# Shaping a nanobody against a Natronococcus transcriptional regulator

The target was a transcriptional regulator from Natronococcus, possibly just one domain of it. The site was a largely helical surface with neighboring loops, mixing acidic, polar and hydrophobic side chains.

Target sequence: MIDNRTDLSGSLSADEAFELLSDGNRRELLLALLDRDLRVGTDPQLSVDTIVESGNRESELCLYHAHLPKLESVAVIDWQRERDEIRTGRRFDELRPLLELLRDHPDAVPGEFS

Starting nanobody: QVQLVESGGGLVQAGGSLRLSCAASGRTDYAFAMGWFRQAPGKEREIVGAIRIYSGTTYYADSVRGRVTISRDYAQNTVYLQMNSLKPEDTAVYYCAANNNFLSSGIKDQKKYQYWGQGTQVTVSS

A model of the two together, with the target as the first chain:
Amino acid sequence: MIDNRTDLSGSLSADEAFELLSDGNRRELLLALLDRDLRVGTDPQLSVDTIVESGNRESELCLYHAHLPKLESVAVIDWQRERDEIRTGRRFDELRPLLELLRDHPDAVPGEFS
Amino acid sequence: QVQLVESGGGLVQAGGSLRLSCAASGRTDYAFAMGWFRQAPGKEREIVGAIRIYSGTTYYADSVRGRVTISRDYAQNTVYLQMNSLKPEDTAVYYCAANNNFLSSGIKDQKKYQYWGQGTQVTVSS
């Protein structure tokens, strides 16, 4: 039996949302997932081994050990380790309006690559 | 496989403006960064700037600071390099390149870019 009276907030707090978006790698990953969702429709996915292909071990370690676990822990992604794929999680739509704002206003985000 | 085709090069007078385009086709959903590079005669190829494809975050080399803008058209899989206040020193073949590595820290390193266009000539006359 599914309980329809789960978490009344239903949404990430502003602090949680901005913390998830505080890292450029996480922003790029989430925006890539948003783009796949818009292009594919239901069940968008990214193959993790494809996006870290060839020899950037530092980026690979950060992705697998920091970024993916963090996003998974708040259910904004669904990380399917057997196929090494990530998909939108059950709370992805809570973050979607902010992601769309970032996509539409890239000049509002200060800074360049560091 | 990503195929990149530059366009928009040509002859322009000093102080003028030019917009280069880089049209991407093929497996473009795996390109996470695109860079603009240039090579003047007798010089090594150097970065002009780069853009993260999905976030739109940009980087610009000091030599072009304040004079160039990189942007992306999501609908057309095209990246632009708008160049203003052009100088004769900007004369070069300009290349676009794509990096399919997730958020590489080496965006200035041309070895990190796997796909390259054929280049378009920009000539700035005095």

Structures and binding effects were all computed, and none was tested experimentally. Numbering runs sequentially along each chain, not by an antibody scheme. Each round altered the working design, the best binder so far, and replacements always name binder residues.

## Round 1: Asn101Ser and Phe102Ile

In CDR3, Asn101 grazed target residues Ile51 through Ser54, while Phe102 lay against target Asn25, Leu29, Ile51 and Leu63. In silico, the pair raised affinity and entered the working design.

Ser101 hydrogen-bonded to the target backbone at Ile51 and Glu53. Ile102 gave up target Leu63 but formed a backbone-to-backbone hydrogen bond with Ile51. Smaller side chains may have let the loop settle closer, though neither replacement was tested alone.

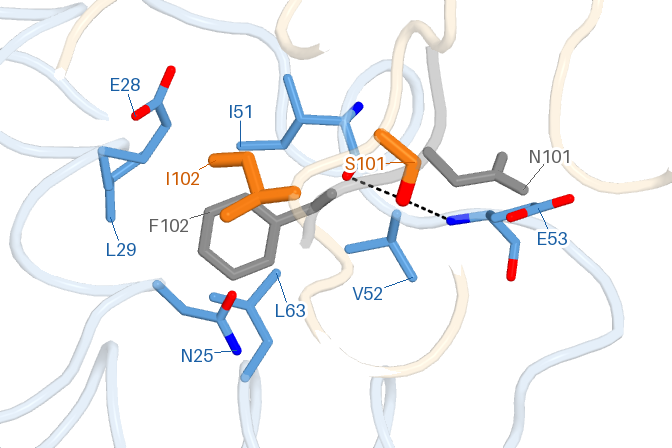
Asn101Ser and Phe102Ile near target Asn25, Leu29, Ile51 and Glu53, with old side chains gray, new ones orange and target residues blue. Each close-up shows one of several predicted models, with close polar atoms joined by dashes; a bond that most other predictions lack is treated as absent in the text.

## Round 2: Asp29Trp and Thr58Ser

Asp29 in CDR1 formed a salt bridge with target Arg36, and Thr58 in CDR2 skimmed target Gly111 through Phe113. These binder replacements were predicted to weaken binding and were dropped.

Trp29 found no stable partner, and Ser58 only brushed target Phe113. Losing the charge pair was a plausible, but not isolated, cause.

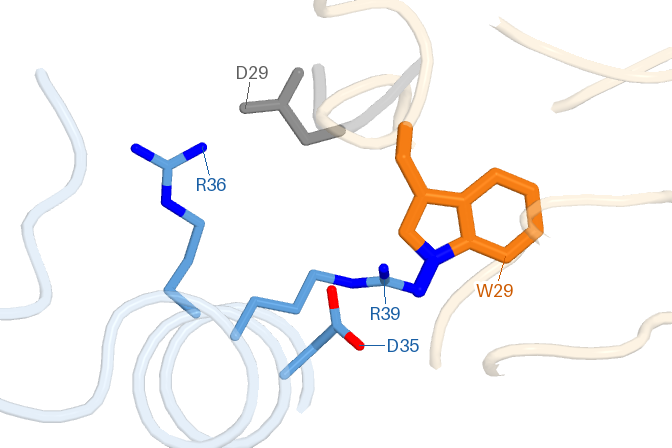
Asp29Trp near target Asp35, Arg36 and Arg39.

## Round 3: Tyr54Ile and Asn99His

Tyr54 in CDR2 rested on target Glu28, Leu31, Ala32 and Asp35, its backbone hydrogen-bonding to Glu28. Asn99 in CDR3 had no steady contact. The pair appeared detrimental to predicted binding and was discarded.

Ile54 lost both interactions with target Glu28, and binder Asp29 lost its salt bridge. His99 reached target Glu53, but the new packing apparently did not compensate.

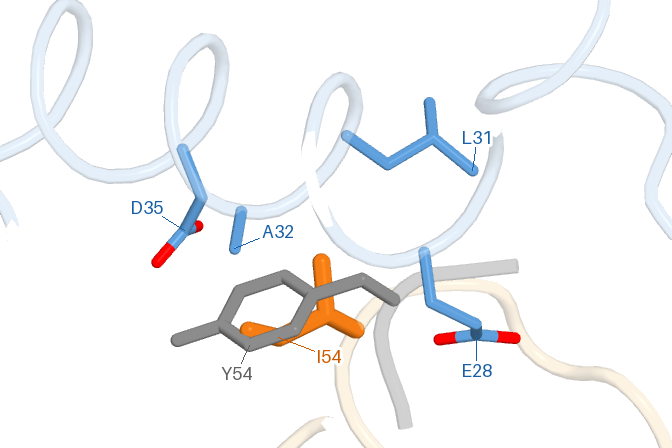
Tyr54Ile near target Glu28, Leu31, Ala32 and Asp35.

## Round 4: Arg52Phe

Arg52 in CDR2 hydrogen-bonded to target Asn25 and leaned on Glu28 and Phe113. In silico, Arg52Phe lowered affinity sharply, so arginine stayed.

Phe52 preserved the packing but lost the hydrogen bond. A neutral ring was probably a poor substitute for a positively charged donor beside an acidic residue.

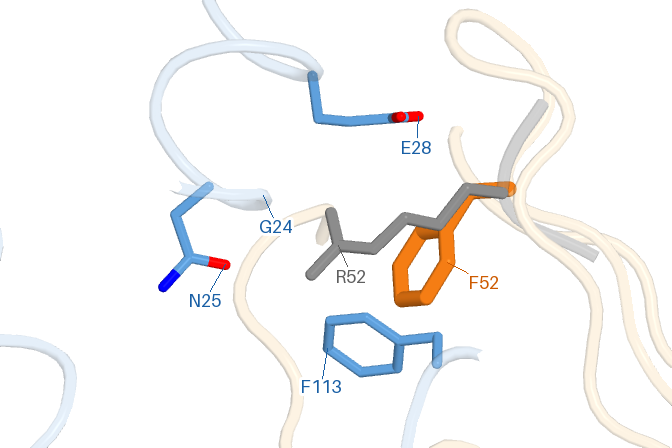
Arg52Phe near target Asn25, Glu28 and Phe113.

## Round 5: Gly106Ala

Gly106 in CDR3 had no consistent target contact. Alanine here was predicted to strengthen binding and joined the working design.

Ala106 touched target Ser54, and binder Arg52 gained salt bridges to target Glu28 and Glu112. Alanine restricts the backbone more than glycine, so it may have steadied the loop while adding a little packing.

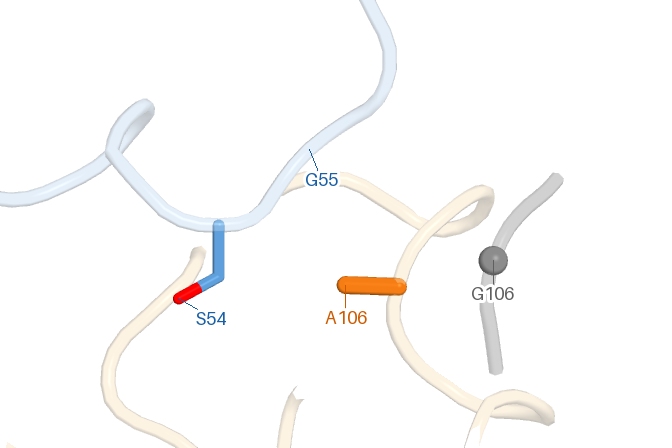
Gly106Ala near target Ser54 and Gly55.

## Round 6: Ile102Arg and Ser105Phe

Ile102 nestled against target Glu28, Leu29 and Ile51. Ser105, also in CDR3, hydrogen-bonded to target Ser59 and the Asn56 backbone. The pair appeared highly detrimental to predicted binding and was rejected.

The binder could no longer be placed reliably, leaving no contacts to interpret. Either a charge in a partly hydrophobic patch or a ring in a polar niche could have been responsible.

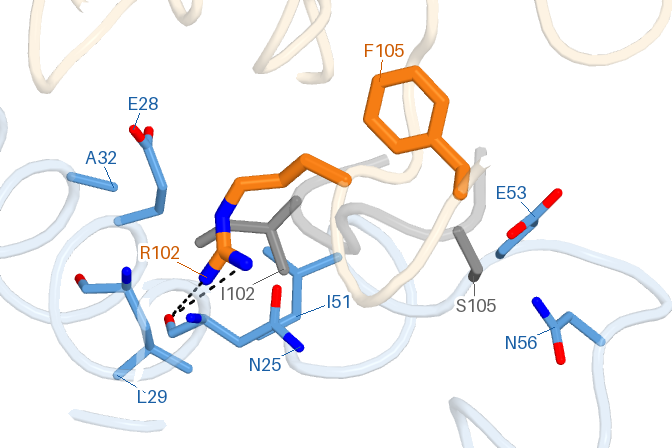
Ile102Arg and Ser105Phe near target Glu28, Leu29, Ile51 and Asn56.

## Round 7: Ile102Tyr and Ala106Ser

Ile102 again started on target Glu28, Leu29 and Ile51, with Ala106 against target Ser54. In silico, the pair lowered affinity greatly and was set aside.

Tyr102 kept its hold on target Ile51 and reached Leu63, but left Glu28 and Leu29. Ser106 had no lasting contact, and binder Arg52 lost its bonds to target Asn25 and Glu28. The larger ring may have fitted poorly, though the serine could also have contributed.

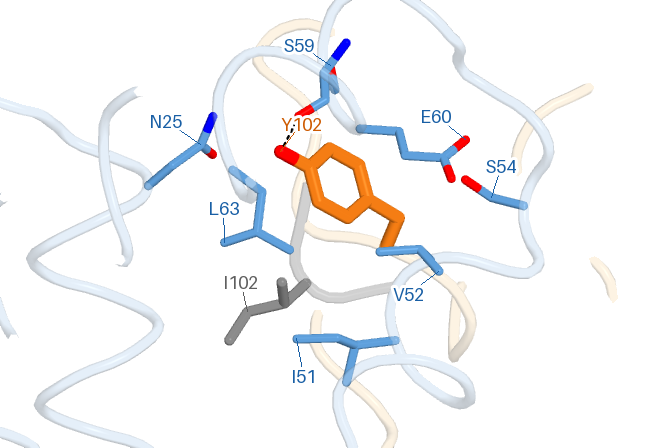
Ile102Tyr near target Asn25, Ile51 and Leu63.

## Round 8: Ser104Asn

Ser104 in CDR3 touched target Phe113 and hydrogen-bonded through its backbone to Asn25. This binder replacement was predicted to weaken binding and was not kept.

Asn104 held neither contact, and binder Arg52 lost its salt bridge to target Glu28. The position seemed to have little room for a larger side chain.

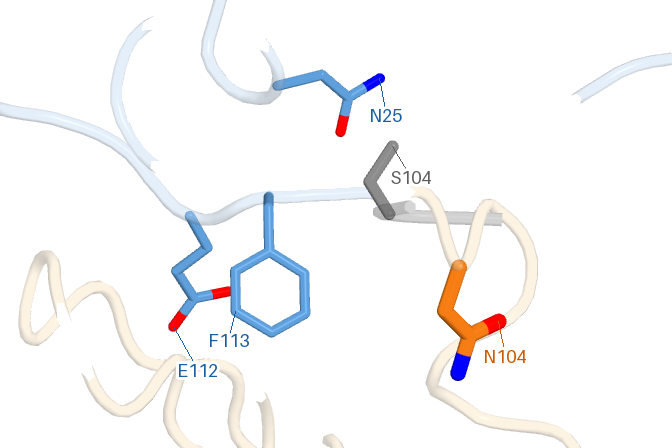
Ser104Asn near target Asn25, Glu112 and Phe113.

## Round 9: Asp29Trp and Ala106Ser

Asp29 paired with target Arg36, and Ala106 contacted target Ser54. Together the replacements appeared very detrimental to predicted binding and were abandoned.

The binder shifted, with Trp29 only grazing target Arg39 and Ser106 lacking a partner. Binder Tyr30 and Phe32 also lost contacts. Removing the salt bridge may have loosened CDR1, but the two effects could not be separated.

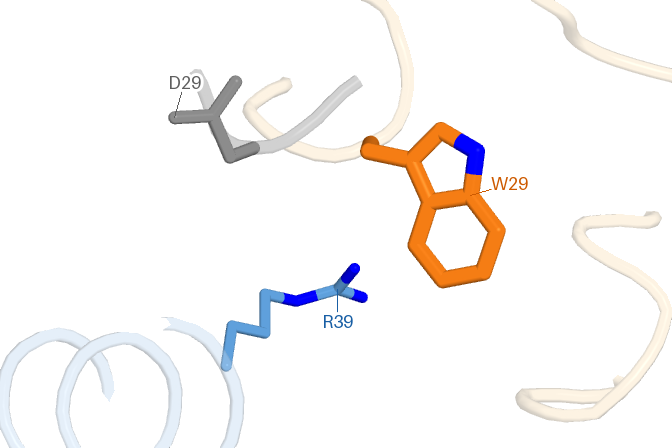
Asp29Trp near target Arg39, with the old binder laid onto the new pose.

## Round 10: Arg52Phe

Arg52 now formed salt bridges with target Glu28 and Glu112, besides bonding to Asn25 and touching Phe113. In silico, Arg52Phe again lowered affinity steeply and was rejected.

Phe52 lay against target Glu28 and Phe113 without any of those polar bonds. Binder Arg65 picked up target Glu112, which apparently could not replace the lost network.

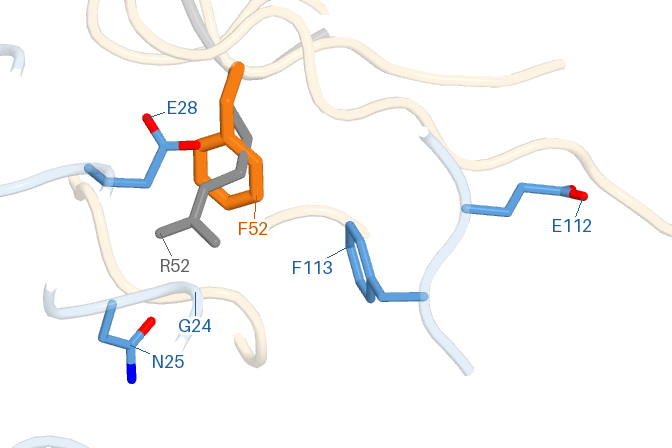
Arg52Phe near target Asn25, Glu28, Glu112 and Phe113.

## Round 11: Ser105Ile

Ser105 hydrogen-bonded to target Ser59 and the backbone of Asn56. Isoleucine here was predicted to weaken binding severely, so serine remained.

Ile105 made only glancing contact with target Ser59. This single replacement suggested that the niche needed a small hydrogen-bonding side chain, consistent with round 6.

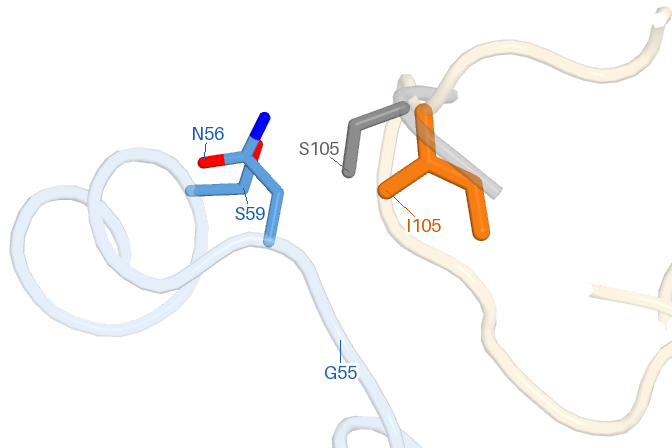
Ser105Ile near target Gly55, Asn56 and Ser59.

## Round 12: Tyr30Leu and Gly56Asp

Tyr30 in CDR1 covered target Arg36, Thr50 and Ile51 and hydrogen-bonded to the Ser47 backbone. Gly56 in CDR2 just brushed target Pro106. The pair appeared detrimental to predicted binding and was dropped.

Asp56 settled against target Pro106, but Leu30 had no steady partner. Losing tyrosine's reach and hydroxyl was the likelier, though unproven, cause.

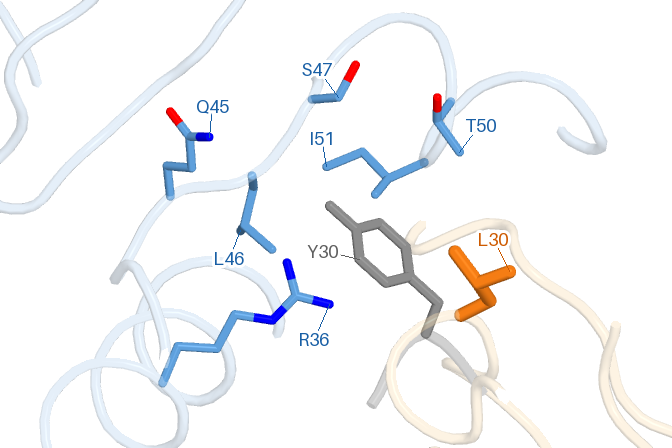
Tyr30Leu near target Arg36, Ser47, Thr50 and Ile51.

## Round 13: Thr57Ser and Gln114Lys

Thr57 in CDR2 rested on target Glu112 and Phe113, and Gln114 in CDR3 hydrogen-bonded to target Ser54. In silico, the pair raised affinity and entered the working design.

Ser57 hydrogen-bonded to target Glu112, while Lys114 formed a salt bridge with target Glu53. Each gave an acidic group a complementary partner, so either or both may have helped.

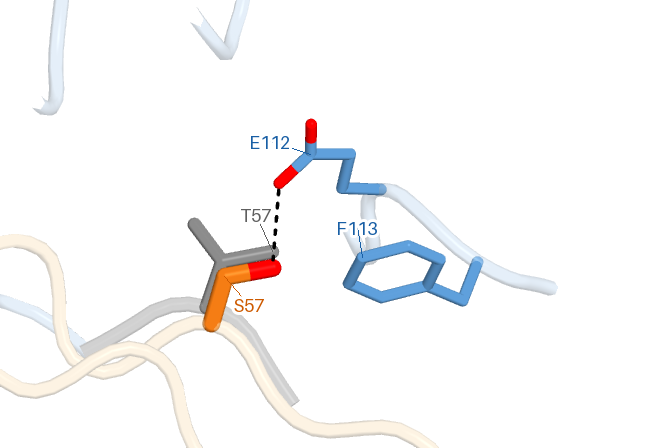
Thr57Ser near target Glu112 and Phe113.

## Round 14: Arg52Ser

Arg52 still linked target Asn25, Glu28, Glu112 and Phe113. Serine at this binder position was predicted to weaken binding greatly and was discarded.

Ser52 hydrogen-bonded to target Glu28 and touched Phe113, but both salt bridges vanished. Binder Ile53, Tyr54 and Ser55 also lost their backbone bonds to Glu28, suggesting that arginine helped position the whole loop.

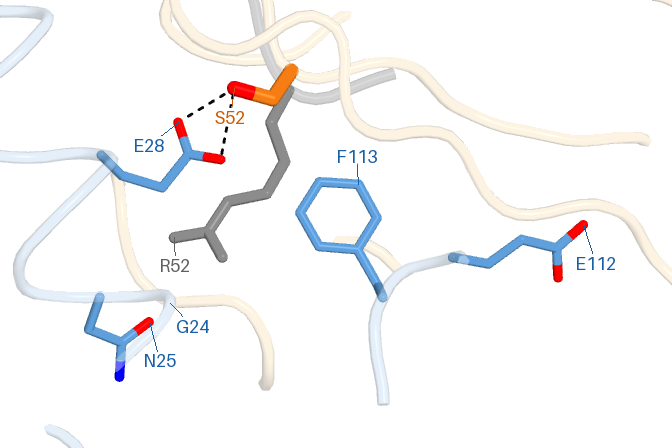
Arg52Ser near target Asn25, Glu28, Glu112 and Phe113.

## Round 15: Arg52His

The starting point was again Arg52, bridging target Glu28 and Glu112 and bonding to Asn25. Histidine appeared strongly detrimental to predicted binding and was not retained.

His52 touched target Glu28 and Phe113 but made none of arginine's polar bonds. Shorter and mostly uncharged at neutral pH, it probably could not serve both glutamates.

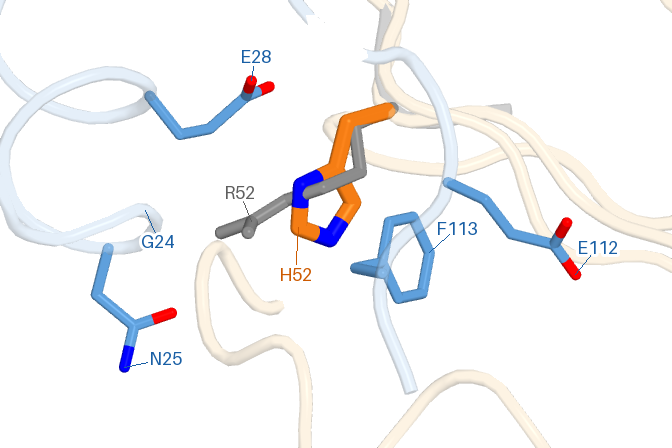
Arg52His near target Asn25, Glu28, Glu112 and Phe113.

## Round 16: Ser104His

Ser104 now bonded to target Asn25 through both backbone and side chain, and touched Phe113. In silico, Ser104His lowered affinity, so serine stayed.

His104 lost the side-chain bond but kept the other contacts, adding packing and a hydrogen bond at target Glu112. The contacts alone did not explain the decline, although crowding would fit both this result and round 8.

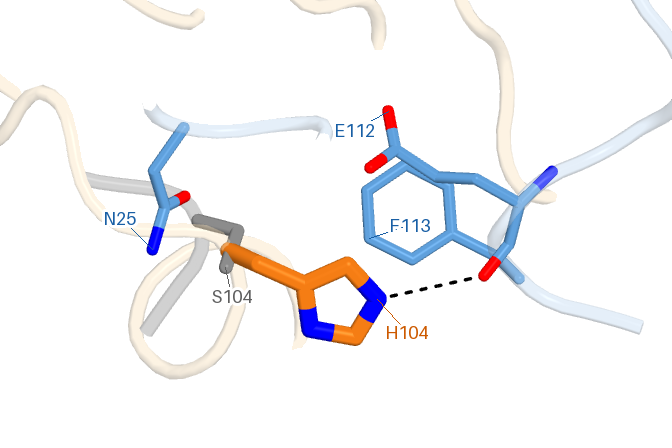
Ser104His near target Asn25, Glu112 and Phe113.

## Round 17: Arg52Leu and Ser55Tyr

Arg52 held its network around the two target glutamates, while Ser55 in CDR2 bonded to target Glu28 through backbone and side chain. These binder replacements were predicted to weaken binding drastically and were rejected.

No dependable binding arrangement emerged. Removing arginine may have been enough, given earlier rounds, so the effect of Tyr55 remained unknown.

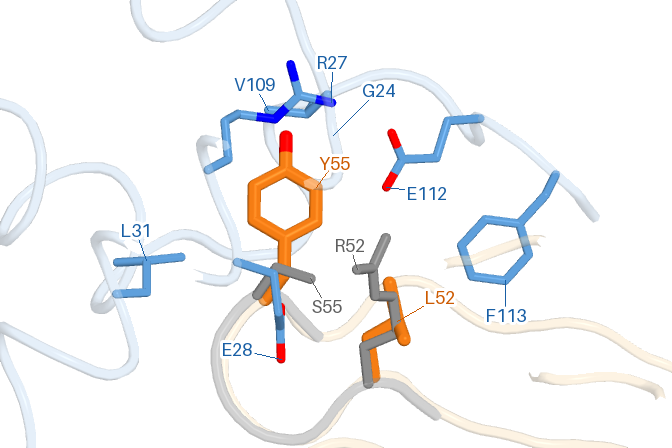
Arg52Leu and Ser55Tyr near target Glu28, Leu31, Glu112 and Phe113.

## The resulting design

The best design came from round 13 and carried Thr57Ser, Asn101Ser, Phe102Ile, Gly106Ala and Gln114Lys. Its predicted binding was far better than the starting nanobody's, and its interface was modeled with confidence.

Final nanobody: QVQLVESGGGLVQAGGSLRLSCAASGRTDYAFAMGWFRQAPGKEREIVGAIRIYSGSTYYADSVRGRVTISRDYAQNTVYLQMNSLKPEDTAVYYCAANNSILSSAIKDQKKYKYWGQGTQVTVSS

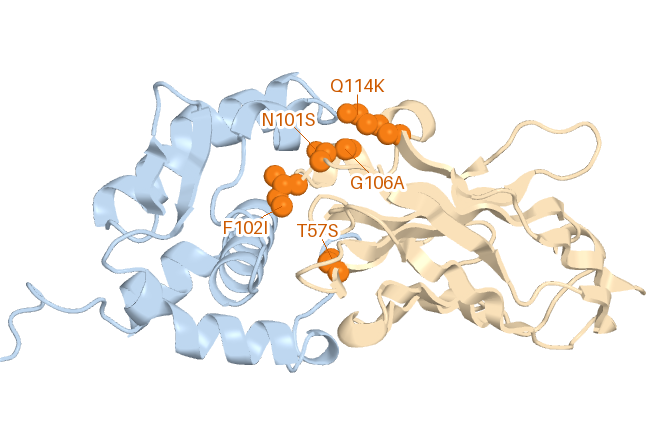
The final complex, with the target pale blue, the binder pale orange and side chains that differ from the start as orange spheres.

## What this target wants from a binder

The predictions most clearly favored arginine at binder position 52, reaching target Asn25, Glu28 and Glu112, with the adjoining CDR2 backbone also gripping Glu28. In CDR3, single replacements supported serine at 104 beside target Asn25, serine at 105 beside target Asn56 and Ser59, and alanine over glycine at 106, although that alanine's direct contact did not persist in the final model.

Evidence from paired replacements was less certain. It favored binder Ser101 and the aliphatic Ile102 against target Ile51, with Tyr30 and Tyr54 providing broad aromatic packing. It also favored complementary partners for exposed charges: binder Asp29 for target Arg36, Ser57 for target Glu112 and Lys114 for target Glu53.

The changes to avoid, by these predictions, were removing Arg52, enlarging the CDR3 serines at 104 and 105, and trading a salt bridge or hydrogen bond for hydrophobic bulk.